Interviewer: The target is a DUF2226 domain-containing protein from the TACK group: MSMEEKLKNELKALKRKAGITDDLEVVWAPDADSKLSGEVKGKTIYIYESEEEKAVNTLIHEVIDFLVSRALEPYVSLVNAMIKLLNDIAYKRKEETIETIARLLTSQEGR

The starting nanobody, numbered sequentially along its chain, is: QVQLQESGGGLVAAGGSLRLSCAASGNKHGFYLMGWYRQAPGKERELVASISRYDFTEYADSVKGRFTISRDNAKNTVYLAMASLKPEDTAVYYCAANSQRTLGIGPYLESLYQYWGQGTQVTVSS

Co-folded model of the target and the binder:
């Protein structure tokens, strides 16, 4: 059985045990020019380890990373919305301040 | 080192469609965040759409429902499908990427992006 087949079988078993219904895939890429052991990109897990035991352990870690990242997504979305709001508020205050100073500097009644 | 190259810009009639591509080269690492930004004459650059390595997406309100960001992992390429184009969409469109871990935080913090493309012009005629 090839390494890729072994990893696909292991992923299937992990998905069954954990009740994962996502369309999650694994690709074995031992020759990739990467310093990582593996990574998740979207719904694809890339495994860069060539040794079977390390490759399986890496797969387990990446499945966990996928699940945790999905569970955290609402918090990431909230943080991004808060940053956008703060940026909008800061920009509005900047523009109002500039406009006020400009009126003062061009007004005969200004001090 | 890392280089981002946009393509797919051009002139299109209002109501038309375009698909922008951003190919990354010289990078051995995955990106945690990739996105599209645009700058119209006389305006500040603004977010159009972003996608995290976990497929979390963010869209500017002005493009929601008309634009779709997607990624091809094998090609290390990000796409922006633009439909129902309006004259207001006329701008230079920039691709940006960040390789630092962020979990997807950062679309509205442009300073976090390490890499920027040269930009591609999109012009929508009325």
């Amino acid at each position: 059985m090839s390494m890729e087949e072994k990893l696909k079988n292991e992923l299937k078993a992990l998905k069954r045990k954990a009740g994962i219904t996502d369309d999650l895939e694994v690709v074995w890429a031992p020759d990739a020019d990467s310093k990582l052991s593996g990574e998740v990109k979207g719904k694809t897990i890339y495994i860069y380890e060539s040794e079977e035991e390390k490759a399986v352990n890496t797969l387990i870690h990446e499945v966990i990373d996928f699940l945790v990242s999905r569970a955290l997504e609402p918090y990431v979305s909230l943080v991004n919305a808060m940053i956008k709001l703060l940026n909008d508020i800061a920009y509005k205050r900047k523009e109002e301040t500039i406009e006020t100073i400009a009126r003062l500097l061009t007004s005969q009644e200004g001090r | 080192q890392v280089q981002l190259q946009e393509s797919g810009g051009g002139l299109v009639a209002a109501g038309g469609s375009l698909r922008l591509s951003c190919a990354a080269s010289g990078n051995k690492h995955g990106f945690y965040l990739m996105g599209w930004y645009r700058q119209a004459p006389g305006k500040e650059r603004e977010l159009v759409a972003s996608i995290s390595r976990y497929d979390f997406t963010e869209y500017a309100d002005s493009v929601k429902g008309r634009f779709t960001i997607s990624r091809d992992n094998a090609k290390n390429t990000v796409y922006l499908a633009m439909a129902s184009l309006k004259p207001e969409d006329t701008a230079v469109y920039y691709c940006a990427a960040n390789s630092q871990r962020t979990l997807g935080i950062g679309p509205y913090l442009e300073s976090l992006y390490q890499y920027w493309g040269q930009g591609t012009q999109v012009t929508v005629s009325s």

Designer: All structures and binding effects here are computed, not measured, and may be mistaken.

Interviewer: In the model, do F to Y at position 56, P to I at 107 and Y to F at 108 tighten or loosen the complex?

Designer: They loosen it. In CDR2, F56 rests against the target's E73, which Y56 only grazes. In CDR3, I107 gains a backbone hydrogen bond to target N80, and F108 keeps the tyrosine's contacts. Position 56 may be the problem, but it isn't isolated.

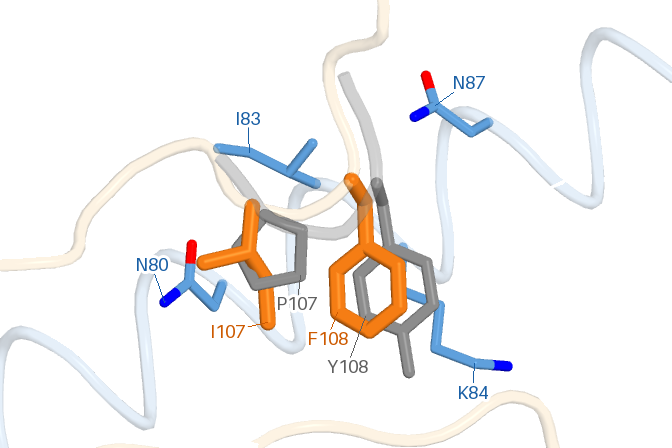
Y to F at 108 and P to I at 107 near target N80, K84 and N87, with old side chains gray, new ones orange and target residues blue. Each close-up shows one of several predicted models, with close polar atoms joined by dashes; the discussion ignores those that don't recur across predictions.

Interviewer: Is R to M at position 53 expected to enhance or reduce affinity?

Designer: To reduce it sharply. R53, in CDR2, forms a salt bridge with target E39 and hydrogen bonds to the backbone of V40 and G42. With methionine, the nanobody can't be placed reliably, suggesting this spot needs a polar side chain.

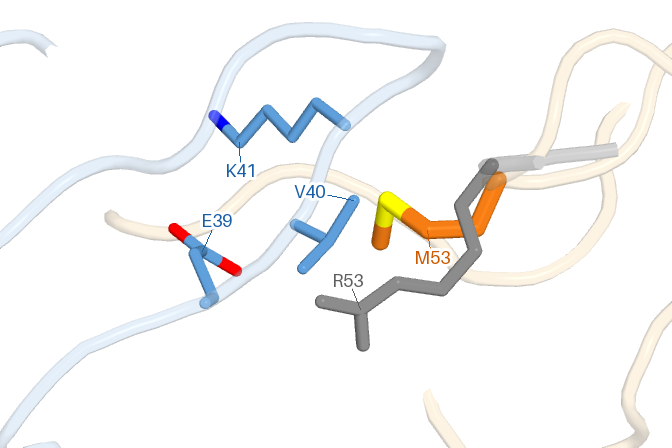
R to M at 53 beside target E39, V40 and K41.

Interviewer: Does D to E at position 55 cost any binding?

Designer: Yes, a great deal is predicted to go, and the binding position becomes uncertain. D55, in CDR2, only brushes target G42 and K43, so its contacts don't explain why a slightly longer acid does such harm.

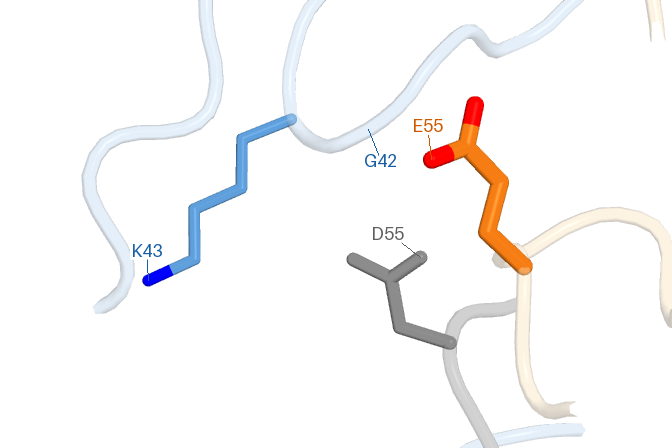
D to E at 55 near target G42 and K43.

Interviewer: Do Y to F at position 54, D to V at 55 and G to A at 104 make the modelled complex tighter or looser?

Designer: Much looser, with no dependable arrangement. Phenylalanine lacks the hydroxyl through which Y54 bonds to target D65, valine removes a charge, and alanine may crowd the CDR3 backbone where it bonds to target N80. Any could contribute.

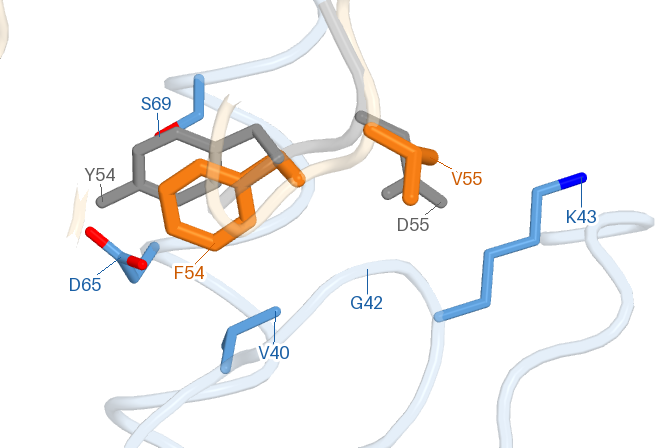
Y to F at 54 and D to V at 55, overlaid on the earlier pose near target G42, D65 and S69.

Interviewer: Should G to W at position 30, L to V at 103 and Y to Q at 108 raise or lower affinity?

Designer: A steep fall is expected, with no clear docking. G30 in CDR1 and L103 in CDR3 hardly reach the target, while Y108 lies against its K84. Losing that ring, or adding bulk at a glycine, might be responsible.

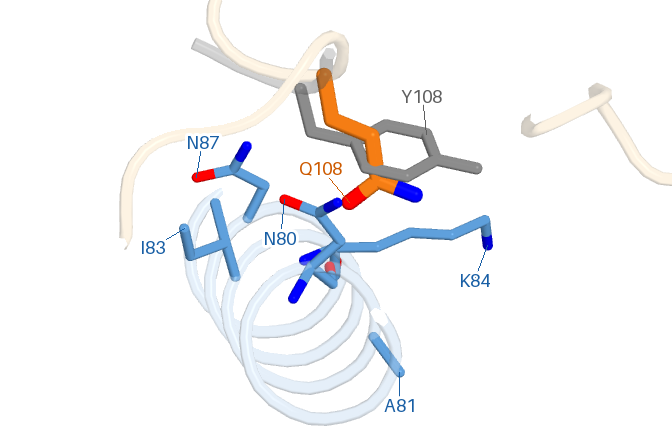
Y to Q at 108, overlaid on the earlier pose near target N80, K84 and N87.

Interviewer: Is there a cost to L to Y at position 103, I to L at 105 and P to L at 107?

Designer: Yes, predicted binding drops. Yet Y103 gains a hydrogen bond to target D65 and meets V68, S69 and L72, while the new leucines keep contact with target V79 and N80. Binder R53 loses its salt bridge, but others form elsewhere, so the contacts leave the drop unexplained.

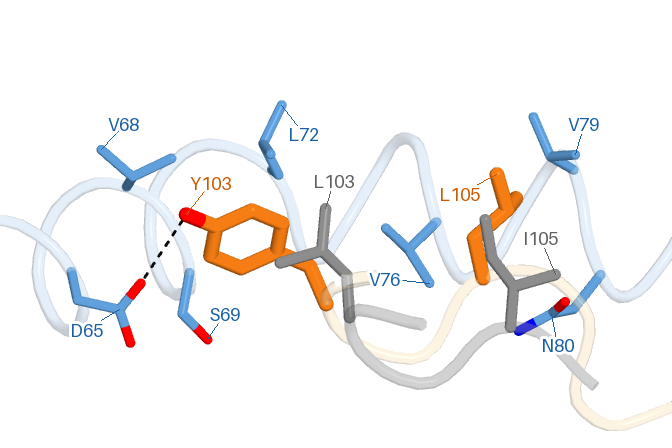
L to Y at 103 and I to L at 105 along target D65, S69, L72 and V79.

Interviewer: Does P to V at position 107 alone tighten or loosen the computed complex?

Designer: It tightens it, giving the best design so far. V107 stays against target N80 and adds a backbone hydrogen bond, plausibly because valine has the amide hydrogen proline lacks. Binder Y54 and F56 also reach target F66 and R70, respectively. The gain comes despite losing the salt bridge to target E39 and the hydrogen bond to N87.

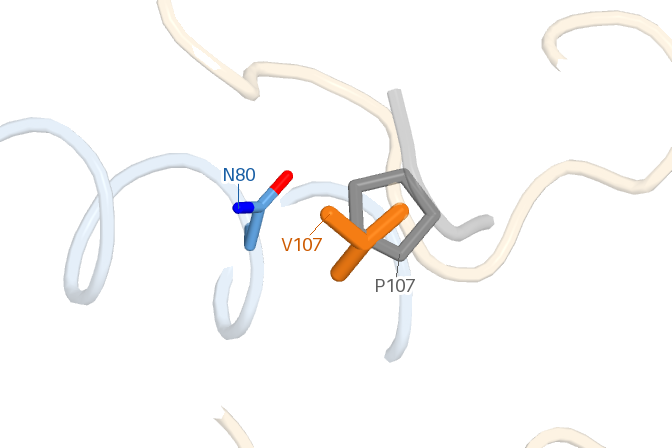
P to V at 107 beside target N80.

Interviewer: Building on that, what is expected from Y to R at position 54, V to N at 107 and L to D at 109?

Designer: Much lower affinity, and no trustworthy placement. Y54 sits against target V40, F66 and S69, V107 against N80, and L109 against I83. Charged or polar replacements probably suit this packing poorly, especially an acid beside isoleucine.

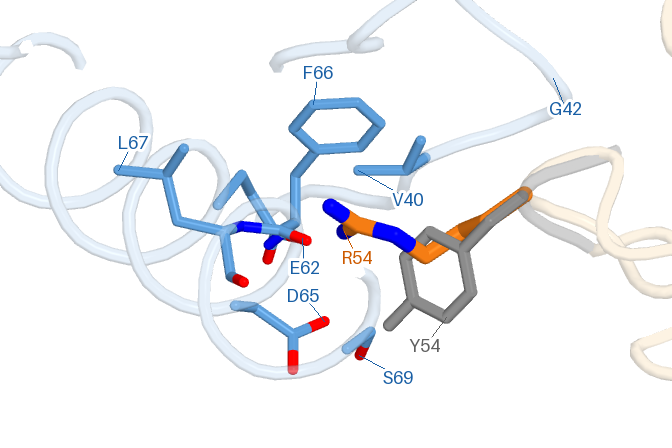
Y to R at 54, overlaid on the earlier pose near target V40, D65 and F66.

Interviewer: Does Y to R at position 54 cost anything by itself?

Designer: Yes, the predicted loss is again large, and the pose unresolved. Arginine might seem a match for target D65, but the site apparently prefers a ring that packs while hydrogen-bonding to D65 and S69.

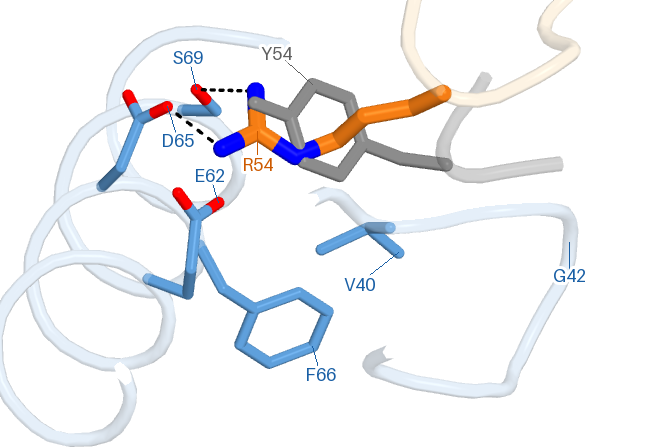
Y to R at 54 among target V40, D65, F66 and S69.

Interviewer: Do R to E at position 53, F to L at 56 and L to H at 103 strengthen or weaken the modelled complex?

Designer: They weaken it greatly. E53 loses the hydrogen bond to target V40 and brings negative charge near E39, which may repel it. L56 gives up target S69 and R70, touching E73 and V76. H103 remains peripheral.

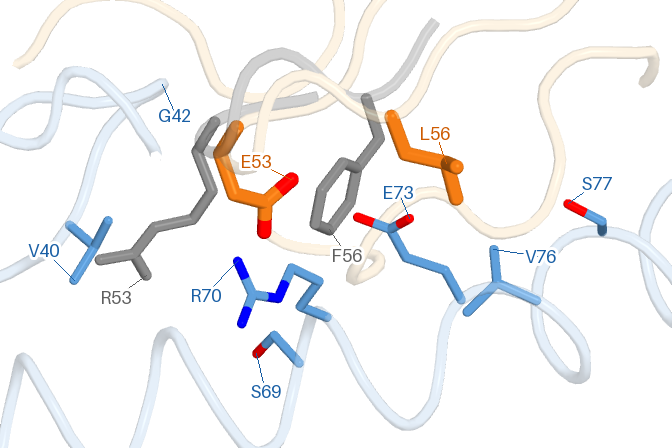
R to E at 53 and F to L at 56 near target V40, G42, R70 and E73.

Interviewer: Are G to Q at position 104, G to H at 106 and Y to H at 108 expected to help or hurt affinity?

Designer: To hurt it badly, leaving no settled binding mode. Both glycines hydrogen-bond to target N80 through their backbones, and side chains may block that close approach, though the replacement at 108 could matter too.

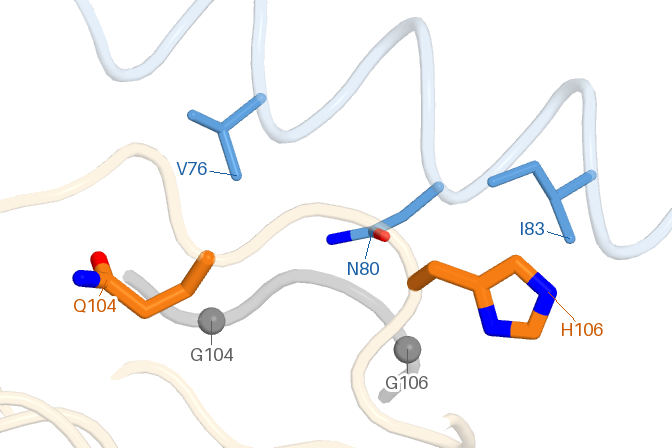
G to Q at 104 and G to H at 106 near target V76, N80 and I83.

Interviewer: Does R to N at position 53 sacrifice any binding?

Designer: Yes, the prediction is weaker. N53 keeps arginine's hydrogen bonds to target V40 and G42, so the cause may lie elsewhere: binder G30 loses its bond to target E39, and binder I105 its contact with V79.

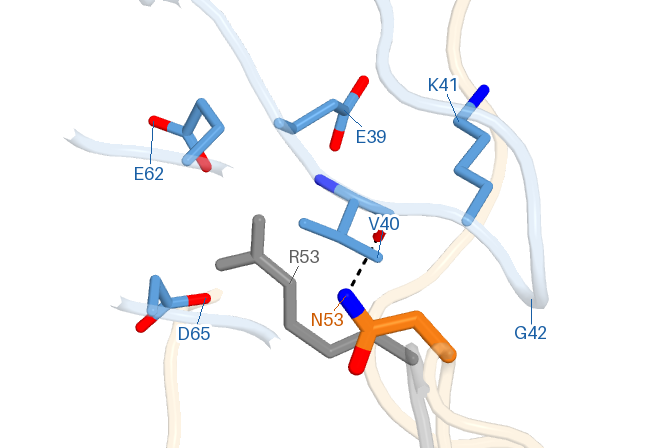
R to N at 53 beside target E39, V40 and G42.

Interviewer: In the model, does F to H at position 56 tighten or loosen things?

Designer: It loosens the complex. F56 spans target S69, R70 and E73, whereas H56 holds only E73, and nearby binder Y54 loses contacts too. The larger, nonpolar ring seems to cover this helix better.

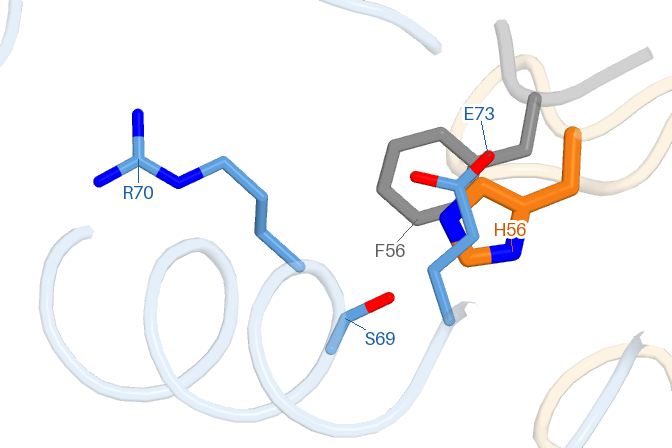
F to H at 56 against target S69, R70 and E73.

Interviewer: Is V to T at position 107 expected to enhance or reduce affinity?

Designer: Neither, so valine stays. Similarly shaped threonine only skims target N80 and loses the backbone hydrogen bond, suggesting that bond alone doesn't explain valine's earlier gain.

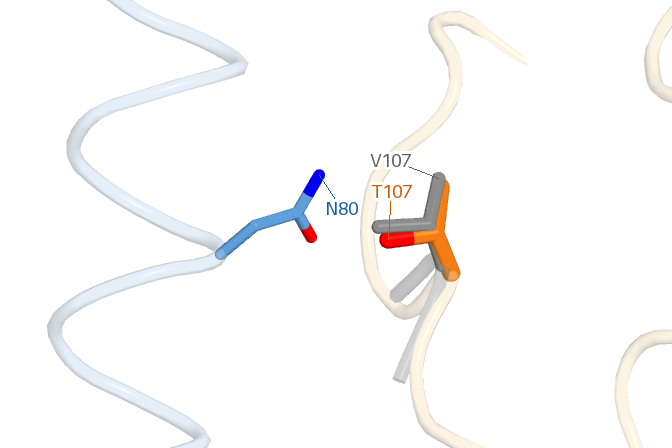
V to T at 107 beside target N80.

Interviewer: Do Y to F at position 32, R to N at 53 and Y to H at 54 cost us anything?

Designer: No, predicted binding improves, making this the best design so far. In CDR1, F32 meets target L36, where tyrosine has no steady contact, and binder K28 and H29 gain hydrogen bonds to target K41. N53 preserves the bonds to target V40 and G42, and H54, another polar ring, those to D65 and S69. Since N53 alone does worse, context evidently matters, but this round can't assign credit.

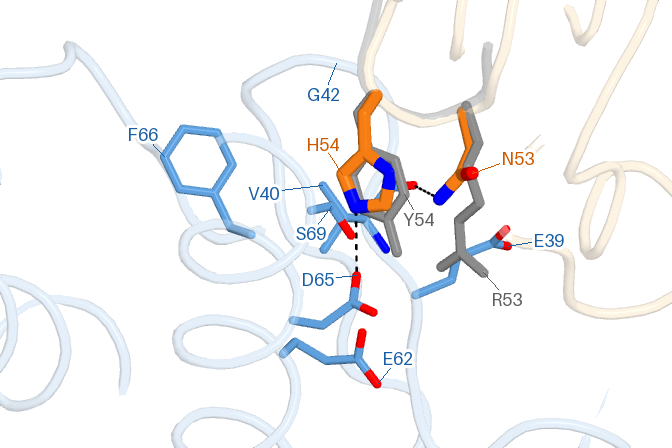
Y to H at 54 and R to N at 53 among target V40, G42, D65 and S69.

Interviewer: From there, do N to W at position 53, F to Y at 56 and I to W at 105 tighten or loosen the modelled complex?

Designer: They loosen it severely, and its geometry becomes unreliable. Tryptophan may be too bulky where N53 meets the target's strand or I105 meets its V76 and V79. Tyrosine at 56 again accompanies a loss, without being isolated.

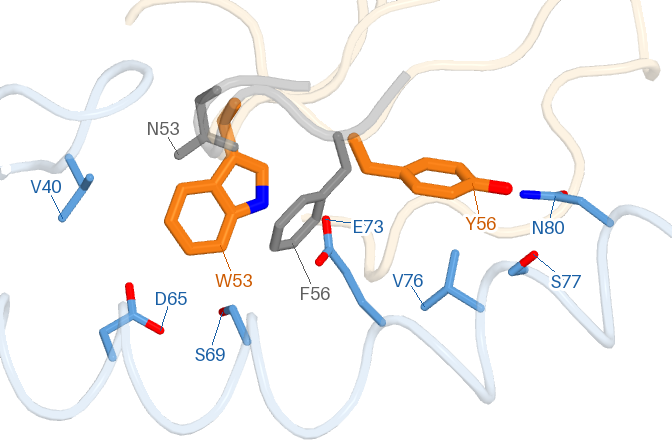
N to W at 53 and F to Y at 56 near target V40, S69 and E73.

Interviewer: Should M to T at position 34, E to H at 58 and Q to N at 100 raise or lower affinity?

Designer: They are expected to raise it, and all are kept. None of the new residues, one in each CDR, steadily touches the target, and E58's hydrogen bond to target S77 disappears. Binder D55 and R71 settle against target G42 and K41, while binder F32 leaves L36. The benefit may be indirect, as these contacts don't clearly explain it.

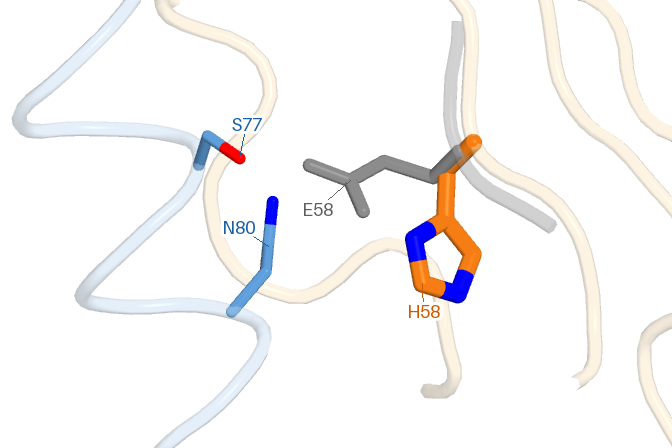
E to H at 58 near target S77 and N80.

Interviewer: Which design is best overall?

Designer: That one, carrying F32, T34, N53, H54, H58, N100 and V107. It is predicted to bind far better than the start, with a confidently modelled interface: QVQLQESGGGLVAAGGSLRLSCAASGNKHGFFLTGWYRQAPGKERELVASISNHDFTHYADSVKGRFTISRDNAKNTVYLAMASLKPEDTAVYYCAANSNRTLGIGVYLESLYQYWGQGTQVTVSS

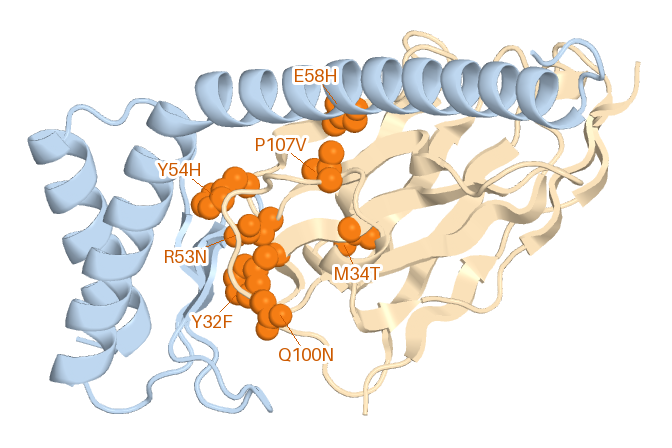
The final complex, with the target pale blue, the binder pale orange and side chains that differ from the start as orange spheres.

Interviewer: What does this target want from a binder?

Designer: The predictions favor an interface carried by CDR2 and CDR3. Position 53 suits a hydrogen-bond donor for the target backbone at V40, arginine or asparagine depending on context. Position 54 suits a polar ring facing target D65 and S69, with aspartate at 55 and phenylalanine at 56 along target S69, R70 and E73. In CDR3, they favor glycines at 104 and 106 and valine or threonine at 107 around target N80, isoleucine at 105 against target V76 and V79, and an aromatic ring at 108 against target K84.

They argue against methionine at 53, arginine at 54, glutamate at 55 and histidine at 56. Less certainly, because the replacements come in groups, they discourage an acid or tryptophan at 53 and side chains on those CDR3 glycines.